User: Here is an antibody Fv modelled against a DUF4377 domain-containing protein from Sphingobacterium.

Target: MKRLLLAALIGTAALVSFSSCKKEYITQEVNVLDGTSYVFPVKSTEWIKEGNNTYRKDVAISDLDQRYYEDGHVSAAIIFDTSNDRYEAIPSELYGYQFSYNYSIGVVRIYANDVSGSTPVAPDNMKVKIVLTDASIGN

Starting design: VH: DVHLQESGPGLVKPSQSLSLTCYVTGYSITNENLLTWIRQFPGNKLEWMGYILYKGTTSYNPSLKNRISITRDTSKNQFFLKLNSVTAEDTASYYCAAIIFLEYYSEQYWGQGTTLTVSS VL: QIVLTQSPAIMSASPGEKVTLTCSASSTIGTRFLYWYQQKPGSSPKLWIYSTSNLESGVPARFSGSGSGTSYSLTISSLEAEDGASYFCHQTYESPRTFGGGTKLEIK

Predicted structure:
Amino acid sequence: MKRLLLAALIGTAALVSFSSCKKEYITQEVNVLDGTSYVFPVKSTEWIKEGNNTYRKDVAISDLDQRYYEDGHVSAAIIFDTSNDRYEAIPSELYGYQFSYNYSIGVVRIYANDVSGSTPVAPDNMKVKIVLTDASIGN
Amino acid sequence: DVHLQESGPGLVKPSQSLSLTCYVTGYSITNENLLTWIRQFPGNKLEWMGYILYKGTTSYNPSLKNRISITRDTSKNQFFLKLNSVTAEDTASYYCAAIIFLEYYSEQYWGQGTTLTVSS
Amino acid sequence: QIVLTQSPAIMSASPGEKVTLTCSASSTIGTRFLYWYQQKPGSSPKLWIYSTSNLESGVPARFSGSGSGTSYSLTISSLEAEDGASYFCHQTYESPRTFGGGTKLEIK
Repeated sequence: MKRLLLAALIGTAALVSFSSCKKEYITQEVNVLDGTSYVFPVKSTEWIKEGNNTYRKDVAISDLDQRYYEDGHVSAAIIFDTSNDRYEAIPSELYGYQFSYNYSIGVVRIYANDVSGSTPVAPDNMKVKIVLTDASIGN
Repeated sequence: DVHLQESGPGLVKPSQSLSLTCYVTGYSITNENLLTWIRQFPGNKLEWMGYILYKGTTSYNPSLKNRISITRDTSKNQFFLKLNSVTAEDTASYYCAAIIFLEYYSEQYWGQGTTLTVSS
Repeated sequence: QIVLTQSPAIMSASPGEKVTLTCSASSTIGTRFLYWYQQKPGSSPKLWIYSTSNLESGVPARFSGSGSGTSYSLTISSLEAEDGASYFCHQTYESPRTFGGGTKLEIK
């Protein structure tokens, strides 16, 4: 009597658990390759002159770590405050500047070379969009 | 004094490539500069073709992007234009020019130009 | 691309006259990026005015430049015979860099 009732209760609990388990095995870790976007205002006065026609802005990004540096990618775009209808991807020639960038762990360096032909000046106020993109090693 | 001089073949047949050299004297192209090619068609219309920056970055007129190459040889103090698949419409006078970046201003120098004819 | 339109294509004037050459842009250009070149027959173009209003070294004081937005001009306050040339506006604001079609200034 006691053992049969215990067996029935165990069997019923197992059956219910089994139905729940069929739906609940979905808790697998999925490795998502993330993109993280940052937008920084950069005032004209923040550029450091480097040489005669080159201006540099260093952008500190603590999330730019070893995995982004080694395996991922950093992309960048700019938009001038006075001309704010679109972001322009860099590297490119925009508004009399050749824009380029490089990056190391923790920092993205934006370069503006004044190629206008006039007396060199720092770029006008802008926003810089930087995207950190994770990736899997393909080779 | 800074001096630029173009040199080229003068005549090129259709579908061939044109190659021009700009000889630079009185200035080292390893310094901070912008080296440019411009052409002027019969009828005097000017067209910017492209430049090479002292860091090696190039910028080309989109109308020429698949045909044009601008390079330099800093050991010879020369820079070059190559234009592939030429037609009669590429007949023009070709100029090399340099913008030299100085601390507080820029200076601009042009070659004399060289005429290139594309003809059968 | 930014189209620069210069009108008229040919202009005649006598010594001593005030002459104004115009350059119209298809979209707004910053004043830093508008240039004027002078070209005489058989010679390469010479930078004449940079950044709208700055005279290149050796350019006579009778020349001036002005403008903003889409409208620019080169003015000669009192024309001299040596001023007969073709004048081109040029912009470096947007790639491709472009030239105007030019105005040929003939001295009567």

How does it sit?

Advisor: Numbering runs sequentially along each chain; H: marks heavy residues, L: light, and target residues have no prefix. CDR-H2 meets strand residues E93, Q98 and N113, while CDR-H1 and CDR-H3 reach the loop around N52. The light chain holds Y95 and the stretch from D114 to V121. All structures and effects here come from comparing computer predictions, with nothing measured.

User: What does L:R97H do?

Advisor: L:R97, in CDR-L3, forms a salt bridge with E93 and hydrogen-bonds to the V115 backbone. The variant is predicted to bind more tightly and becomes the incumbent. Histidine hydrogen-bonds to E93, and H:Y51 gains packing on V115. The smaller residue may fit better, though the contacts do not fully explain the gain.

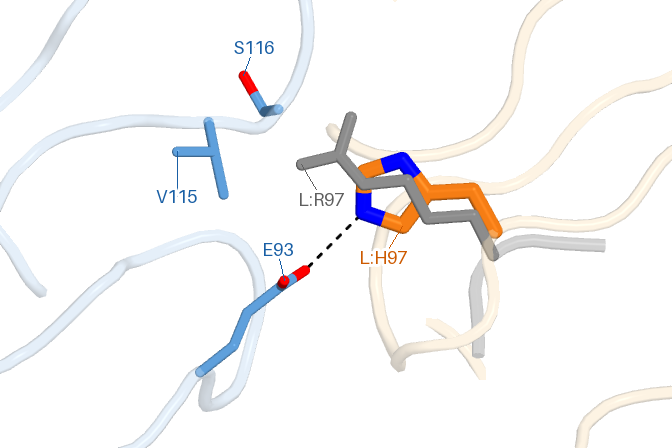
L:R97H near E93 and V115, with the old side chain gray, the new orange and target residues blue. Only one of the repeated predictions is pictured each time, with dashes for its possible hydrogen bonds; the description keeps to bonds found in a majority of the models.

User: And H:Y105T/L:H97R?

Advisor: H:Y105 grazes T119, and L:H97 bonds to E93. This pair is expected to hurt. Threonine stays peripheral, while arginine regains its original contacts and H:Y51 loses V115. That fits a preference for histidine, although threonine may contribute.

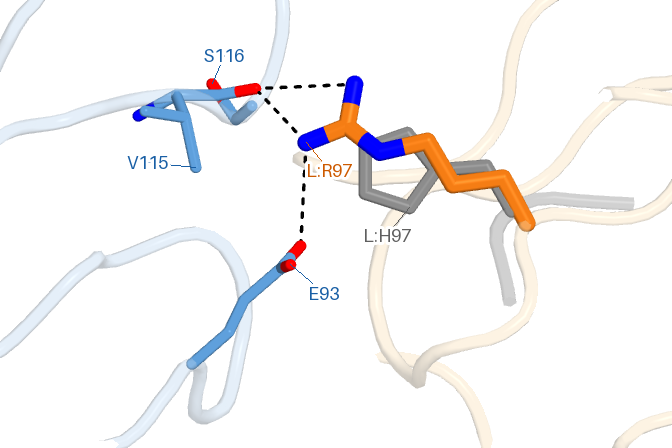
L:H97R beside E93, V115 and S116.

User: What about H:L34H/H:Y54L/H:K55R?

Advisor: H:L34 rests on V115, H:Y54 packs against N53 and hydrogen-bonds to T54 and N113, and H:K55 brushes T54, Y111 and N113. The variant is predicted to bind much more weakly. Histidine keeps V115 and arginine skims Y111, but leucine has no lasting contact. Losing the tyrosine's reach and polarity is a plausible cause.

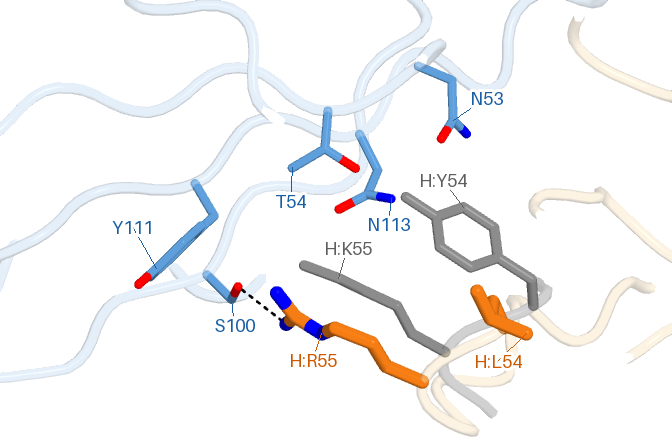
H:Y54L/H:K55R near N53, T54, Y111 and N113.

User: How does H:Y51R/H:S59N fare?

Advisor: Both CDR-H2 residues hydrogen-bond to E93; H:Y51 also bonds to Q98 and packs on E93 and V115. The result is a far poorer predicted binder. Arginine forms a salt bridge with E93 and asparagine bonds to it, but the links from H:Y51 to Q98 and V115, and from L:H97 to E93, disappear. Charge pairing apparently cannot replace that network.

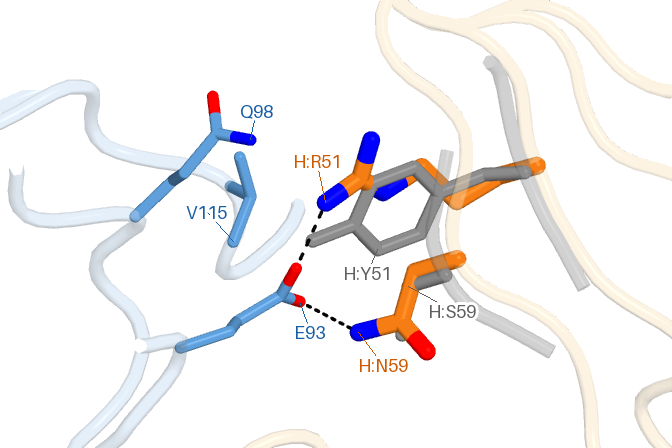
H:Y51R/H:S59N with E93, Q98 and V115.

User: What happens with H:S59H/H:I99V/L:Y50F?

Advisor: H:S59 bonds to E93, H:I99 lies against G117, and framework residue L:Y50 grazes S118. The combination is computed to be strongly unfavorable. The replacements keep those contacts, with histidine also pressing on E93, but L:R32 loses its bond to S116 and L:Y35 one to S118. A disturbed hold on that loop may matter; no single substitution can be blamed.

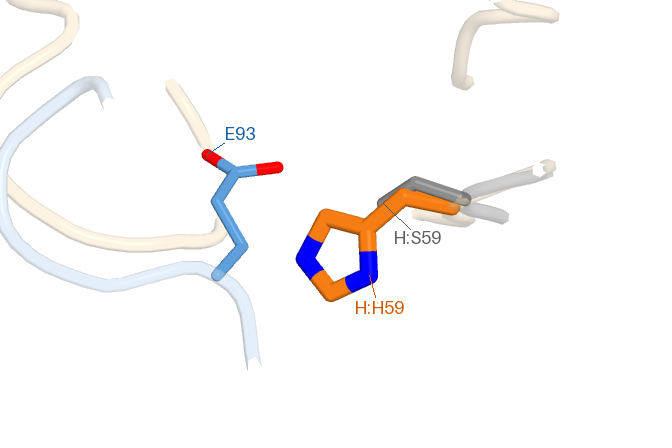
H:S59H beside E93.

User: And L:G30N/L:F33Y in CDR-L1?

Advisor: L:G30 has no stable contact, while L:F33 sits against Y95, G96 and S116. Weaker binding is predicted. Asparagine gains a hydrogen bond to D124, but tyrosine leaves Y95 and L:Y35 slips off G117. These shifts do not establish the cause.

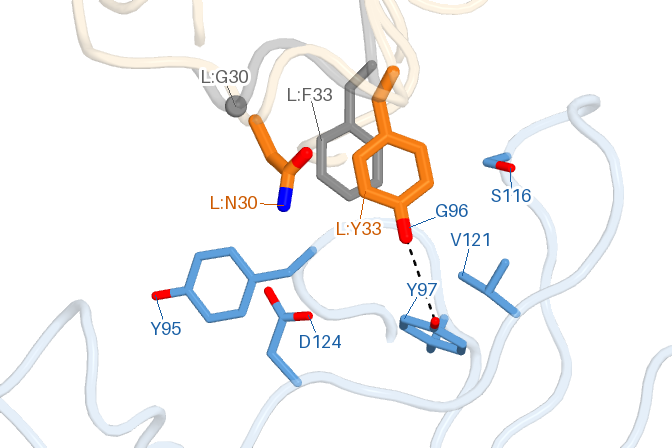
L:G30N/L:F33Y near Y95, G96, S116 and D124.

User: What about H:L53K/H:Y54F/H:S106T?

Advisor: H:L53 packs on N113, H:Y54 engages N53, T54 and N113, and H:S106 skims G117 through T119. Together these are expected to hurt badly. Lysine bonds to Q98 and N113, and threonine bonds to the G117 backbone and packs on S118 and P120. Phenylalanine, however, loses steady contact, suggesting that a ring without a hydrogen-bonding group is insufficient there.

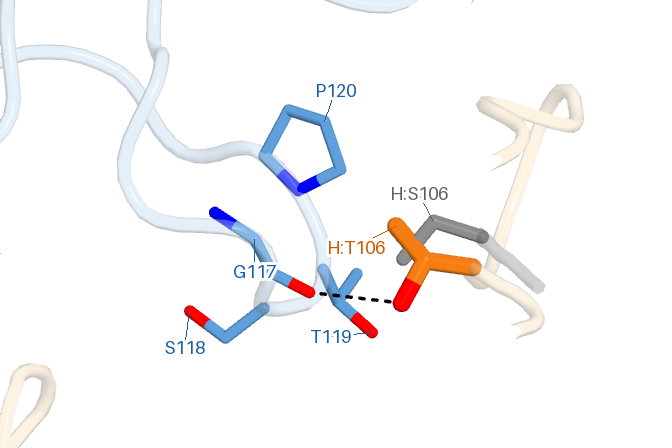
H:S106T beside G117, S118, T119 and P120.

User: How about L:R32L/L:Y35H?

Advisor: L:R32 forms a salt bridge with D114, bonds to S116 and the T119 backbone, and packs on V121. L:Y35 bonds to S116 and S118 and covers G117. This is a poorer predicted binder. Leucine only brushes S118 and V121, and histidine retains just the S116 backbone bond. Leucine cannot supply arginine's charge or hydrogen bonds, which probably matters.

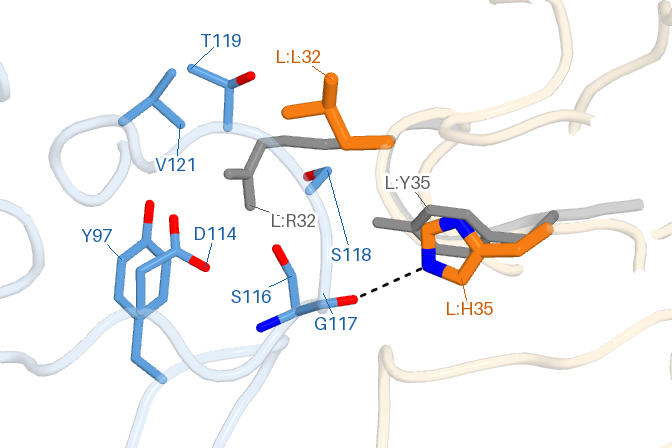
L:R32L/L:Y35H near D114, S116, S118 and V121.

User: And H:L53N/L:R32Y?

Advisor: H:L53 leans on N113, and L:R32 ties D114 to the neighboring loop. The variant is predicted to bind far more weakly. Its placement is too uncertain to read new contacts, so the loss of the salt bridge is only a possible explanation.

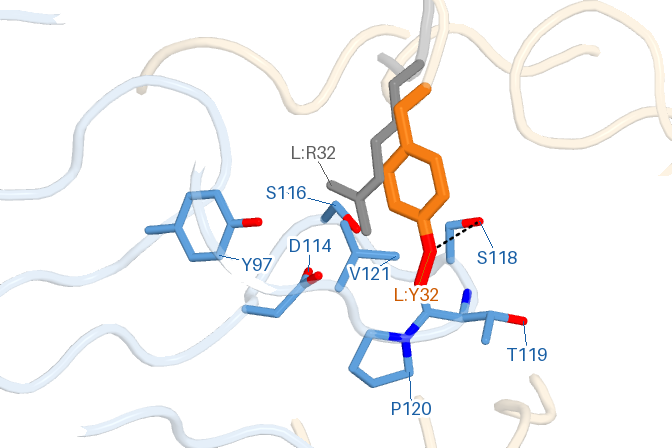
L:R32Y with D114, S116, T119 and V121.

User: What does H:Y51D do alone?

Advisor: H:Y51 links E93, Q98 and V115. The substitution is computed to be highly unfavorable. Aspartate loses those interactions and puts negative charge close to E93, so repulsion likely compounds the missing ring.

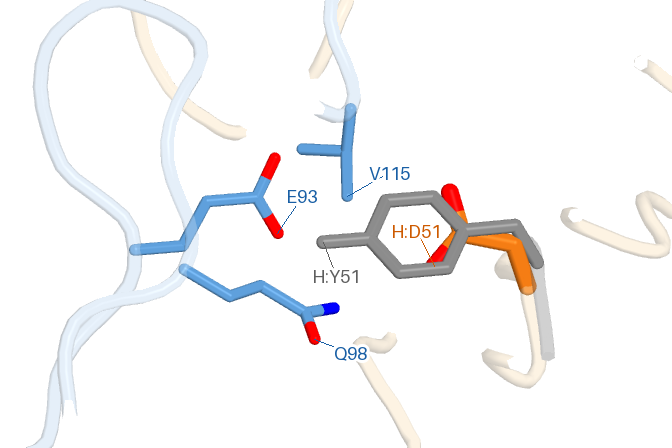
H:Y51D near E93, Q98 and V115.

User: What about H:L53F/H:T58K/L:Y93I?

Advisor: H:L53 touches N113, H:T58 grazes Q98, and L:Y93 packs on Y95 while pairing backbones with Y95 and G96. The set is expected to hurt. Isoleucine preserves these contacts, lysine makes none reliably, and phenylalanine spreads across N53, N113 and V115. Its bulk may displace neighbors, since H:Y51 loses V115 and H:Y54 its N53 packing.

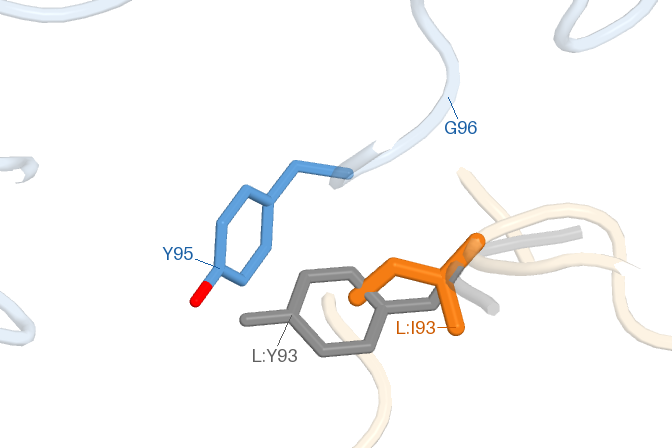
L:Y93I beside Y95 and G96.

User: And H:L53T by itself?

Advisor: H:L53 packs against N113. Predicted binding is much weaker. Threonine merely grazes Q98, and H:Y54 stops packing on N53. Leucine's longer nonpolar side chain seems to fill this space better.

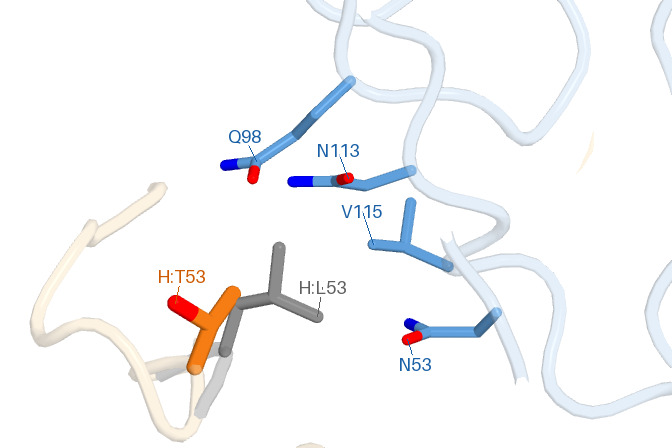
H:L53T near N53, Q98, N113 and V115.

User: How does H:Y54W/H:F101Y/L:Y35H fare?

Advisor: H:Y54 contacts N53, T54 and N113. H:F101 bonds through its backbone to N52 and packs on N53 and P120, while L:Y35 holds S116 through S118. This variant is a better predicted binder and becomes the incumbent. Tryptophan bonds to N53, and histidine keeps the S116 backbone bond. H:Y101 retains phenylalanine's contacts, adding packing on N52 and a bond to the D114 backbone. Its hydroxyl may drive the gain, but no variant isolates it.

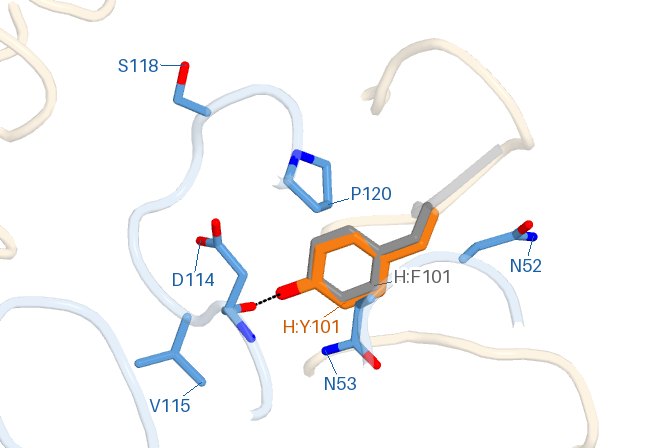
H:F101Y with N52, N53, D114 and P120.

User: What about H:S106I/L:F33N?

Advisor: H:S106 hardly reaches G117 through T119, whereas L:F33 lies against Y95, G96 and S116. The pair is expected to help and is carried forward. Isoleucine packs on G117 and S118, and L:R32 gains a backbone bond to S118, although asparagine only skims phenylalanine's former partners. Closer packing on the loop plausibly outweighs the lost ring.

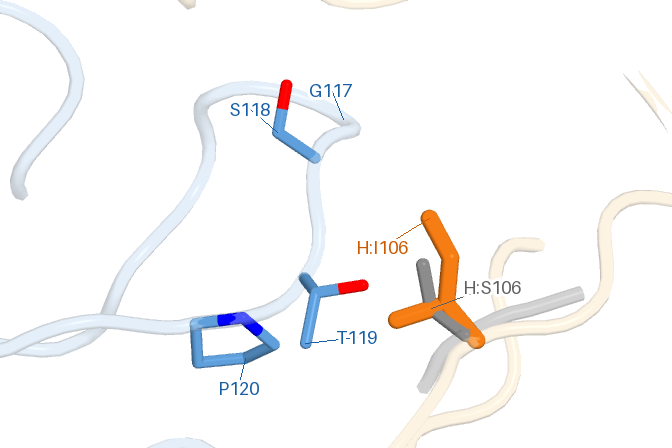
H:S106I beside G117, S118, T119 and P120.

User: And H:L34V/H:T58N/L:T92R?

Advisor: H:L34 rests on V115, H:T58 brushes Q98, and L:T92 packs on S116 and bonds to its backbone. Predicted binding is about unchanged, so the incumbent stays. Valine withdraws somewhat from V115, asparagine remains marginal, and arginine keeps the S116 packing but bonds to the V115 backbone instead. Small gains and losses may cancel.

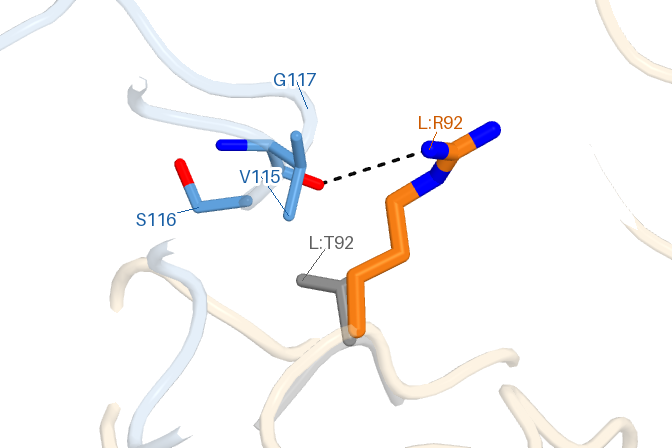
L:T92R near V115, S116 and G117.

User: What does H:E32N/H:Y51F do?

Advisor: H:E32 packs on G51 and N52 and bonds to the N52 and N53 backbones; H:Y51 bonds to E93 and Q98 and packs on E93 and V115. The pair is computed to be unfavorable. Asparagine keeps the backbone bonds and adds another to N53, but leaves G51. Phenylalanine retains only V115, so the missing hydroxyl is the likelier cause.

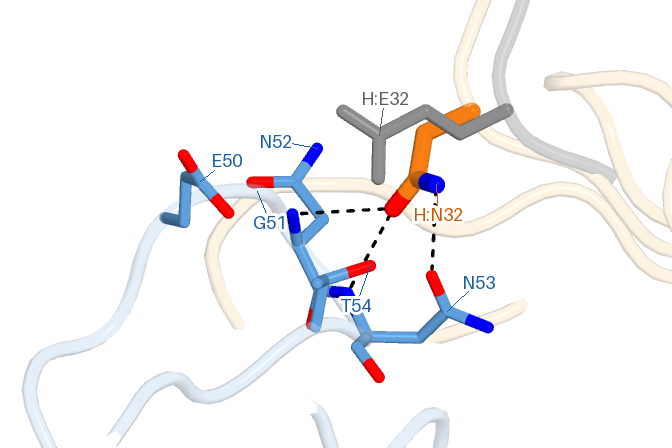
H:E32N beside G51, N52 and N53.

User: Which design comes out best, and what does this target want?

Advisor: The best carries H:Y54W/H:F101Y/H:S106I/L:F33N/L:Y35H/L:R97H. It is predicted to bind much more tightly than the start, with a confidently modelled interface.

Final design: VH: DVHLQESGPGLVKPSQSLSLTCYVTGYSITNENLLTWIRQFPGNKLEWMGYILWKGTTSYNPSLKNRISITRDTSKNQFFLKLNSVTAEDTASYYCAAIIYLEYYIEQYWGQGTTLTVSS VL: QIVLTQSPAIMSASPGEKVTLTCSASSTIGTRNLHWYQQKPGSSPKLWIYSTSNLESGVPARFSGSGSGTSYSLTISSLEAEDGASYFCHQTYESPHTFGGGTKLEIK

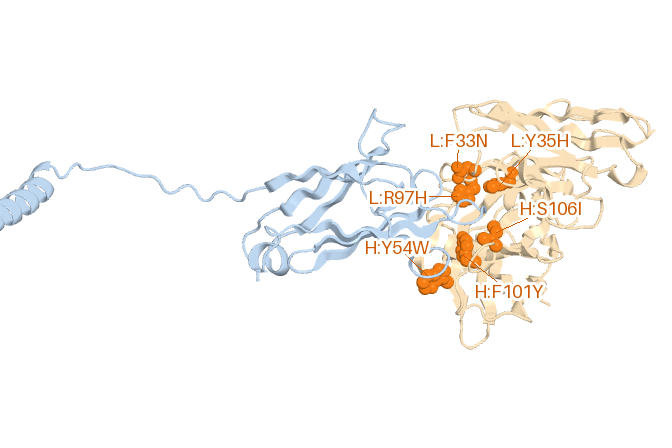
The final complex, with the target pale blue, the binder pale orange and side chains differing from the start as orange spheres.

Around E93, the predictions favor neutral hydrogen-bond donors: H:Y51, H:S59 and L:H97, with the tyrosine also reaching Q98 and V115. Beside it, H:L53 supplies medium-sized nonpolar packing on Q98, N113 and V115.

Along D114 to V121, they favor L:R32 for its charge and hydrogen bonds, L:H35 and L:T92 for bonds to the S116 backbone, and nonpolar H:I106 against G117 and S118. Near N52, they favor H:E32 and aromatics able to hydrogen-bond, H:Y101 and H:W54, though tryptophan's own contact is not consistent. Much of this evidence comes from grouped substitutions.

The clearest things to avoid are negative charge at H:51 and a short polar residue at H:53. Variants that remove L:R32, put leucine or phenylalanine at H:54, or place arginine beside E93 are also poorer predicted binders.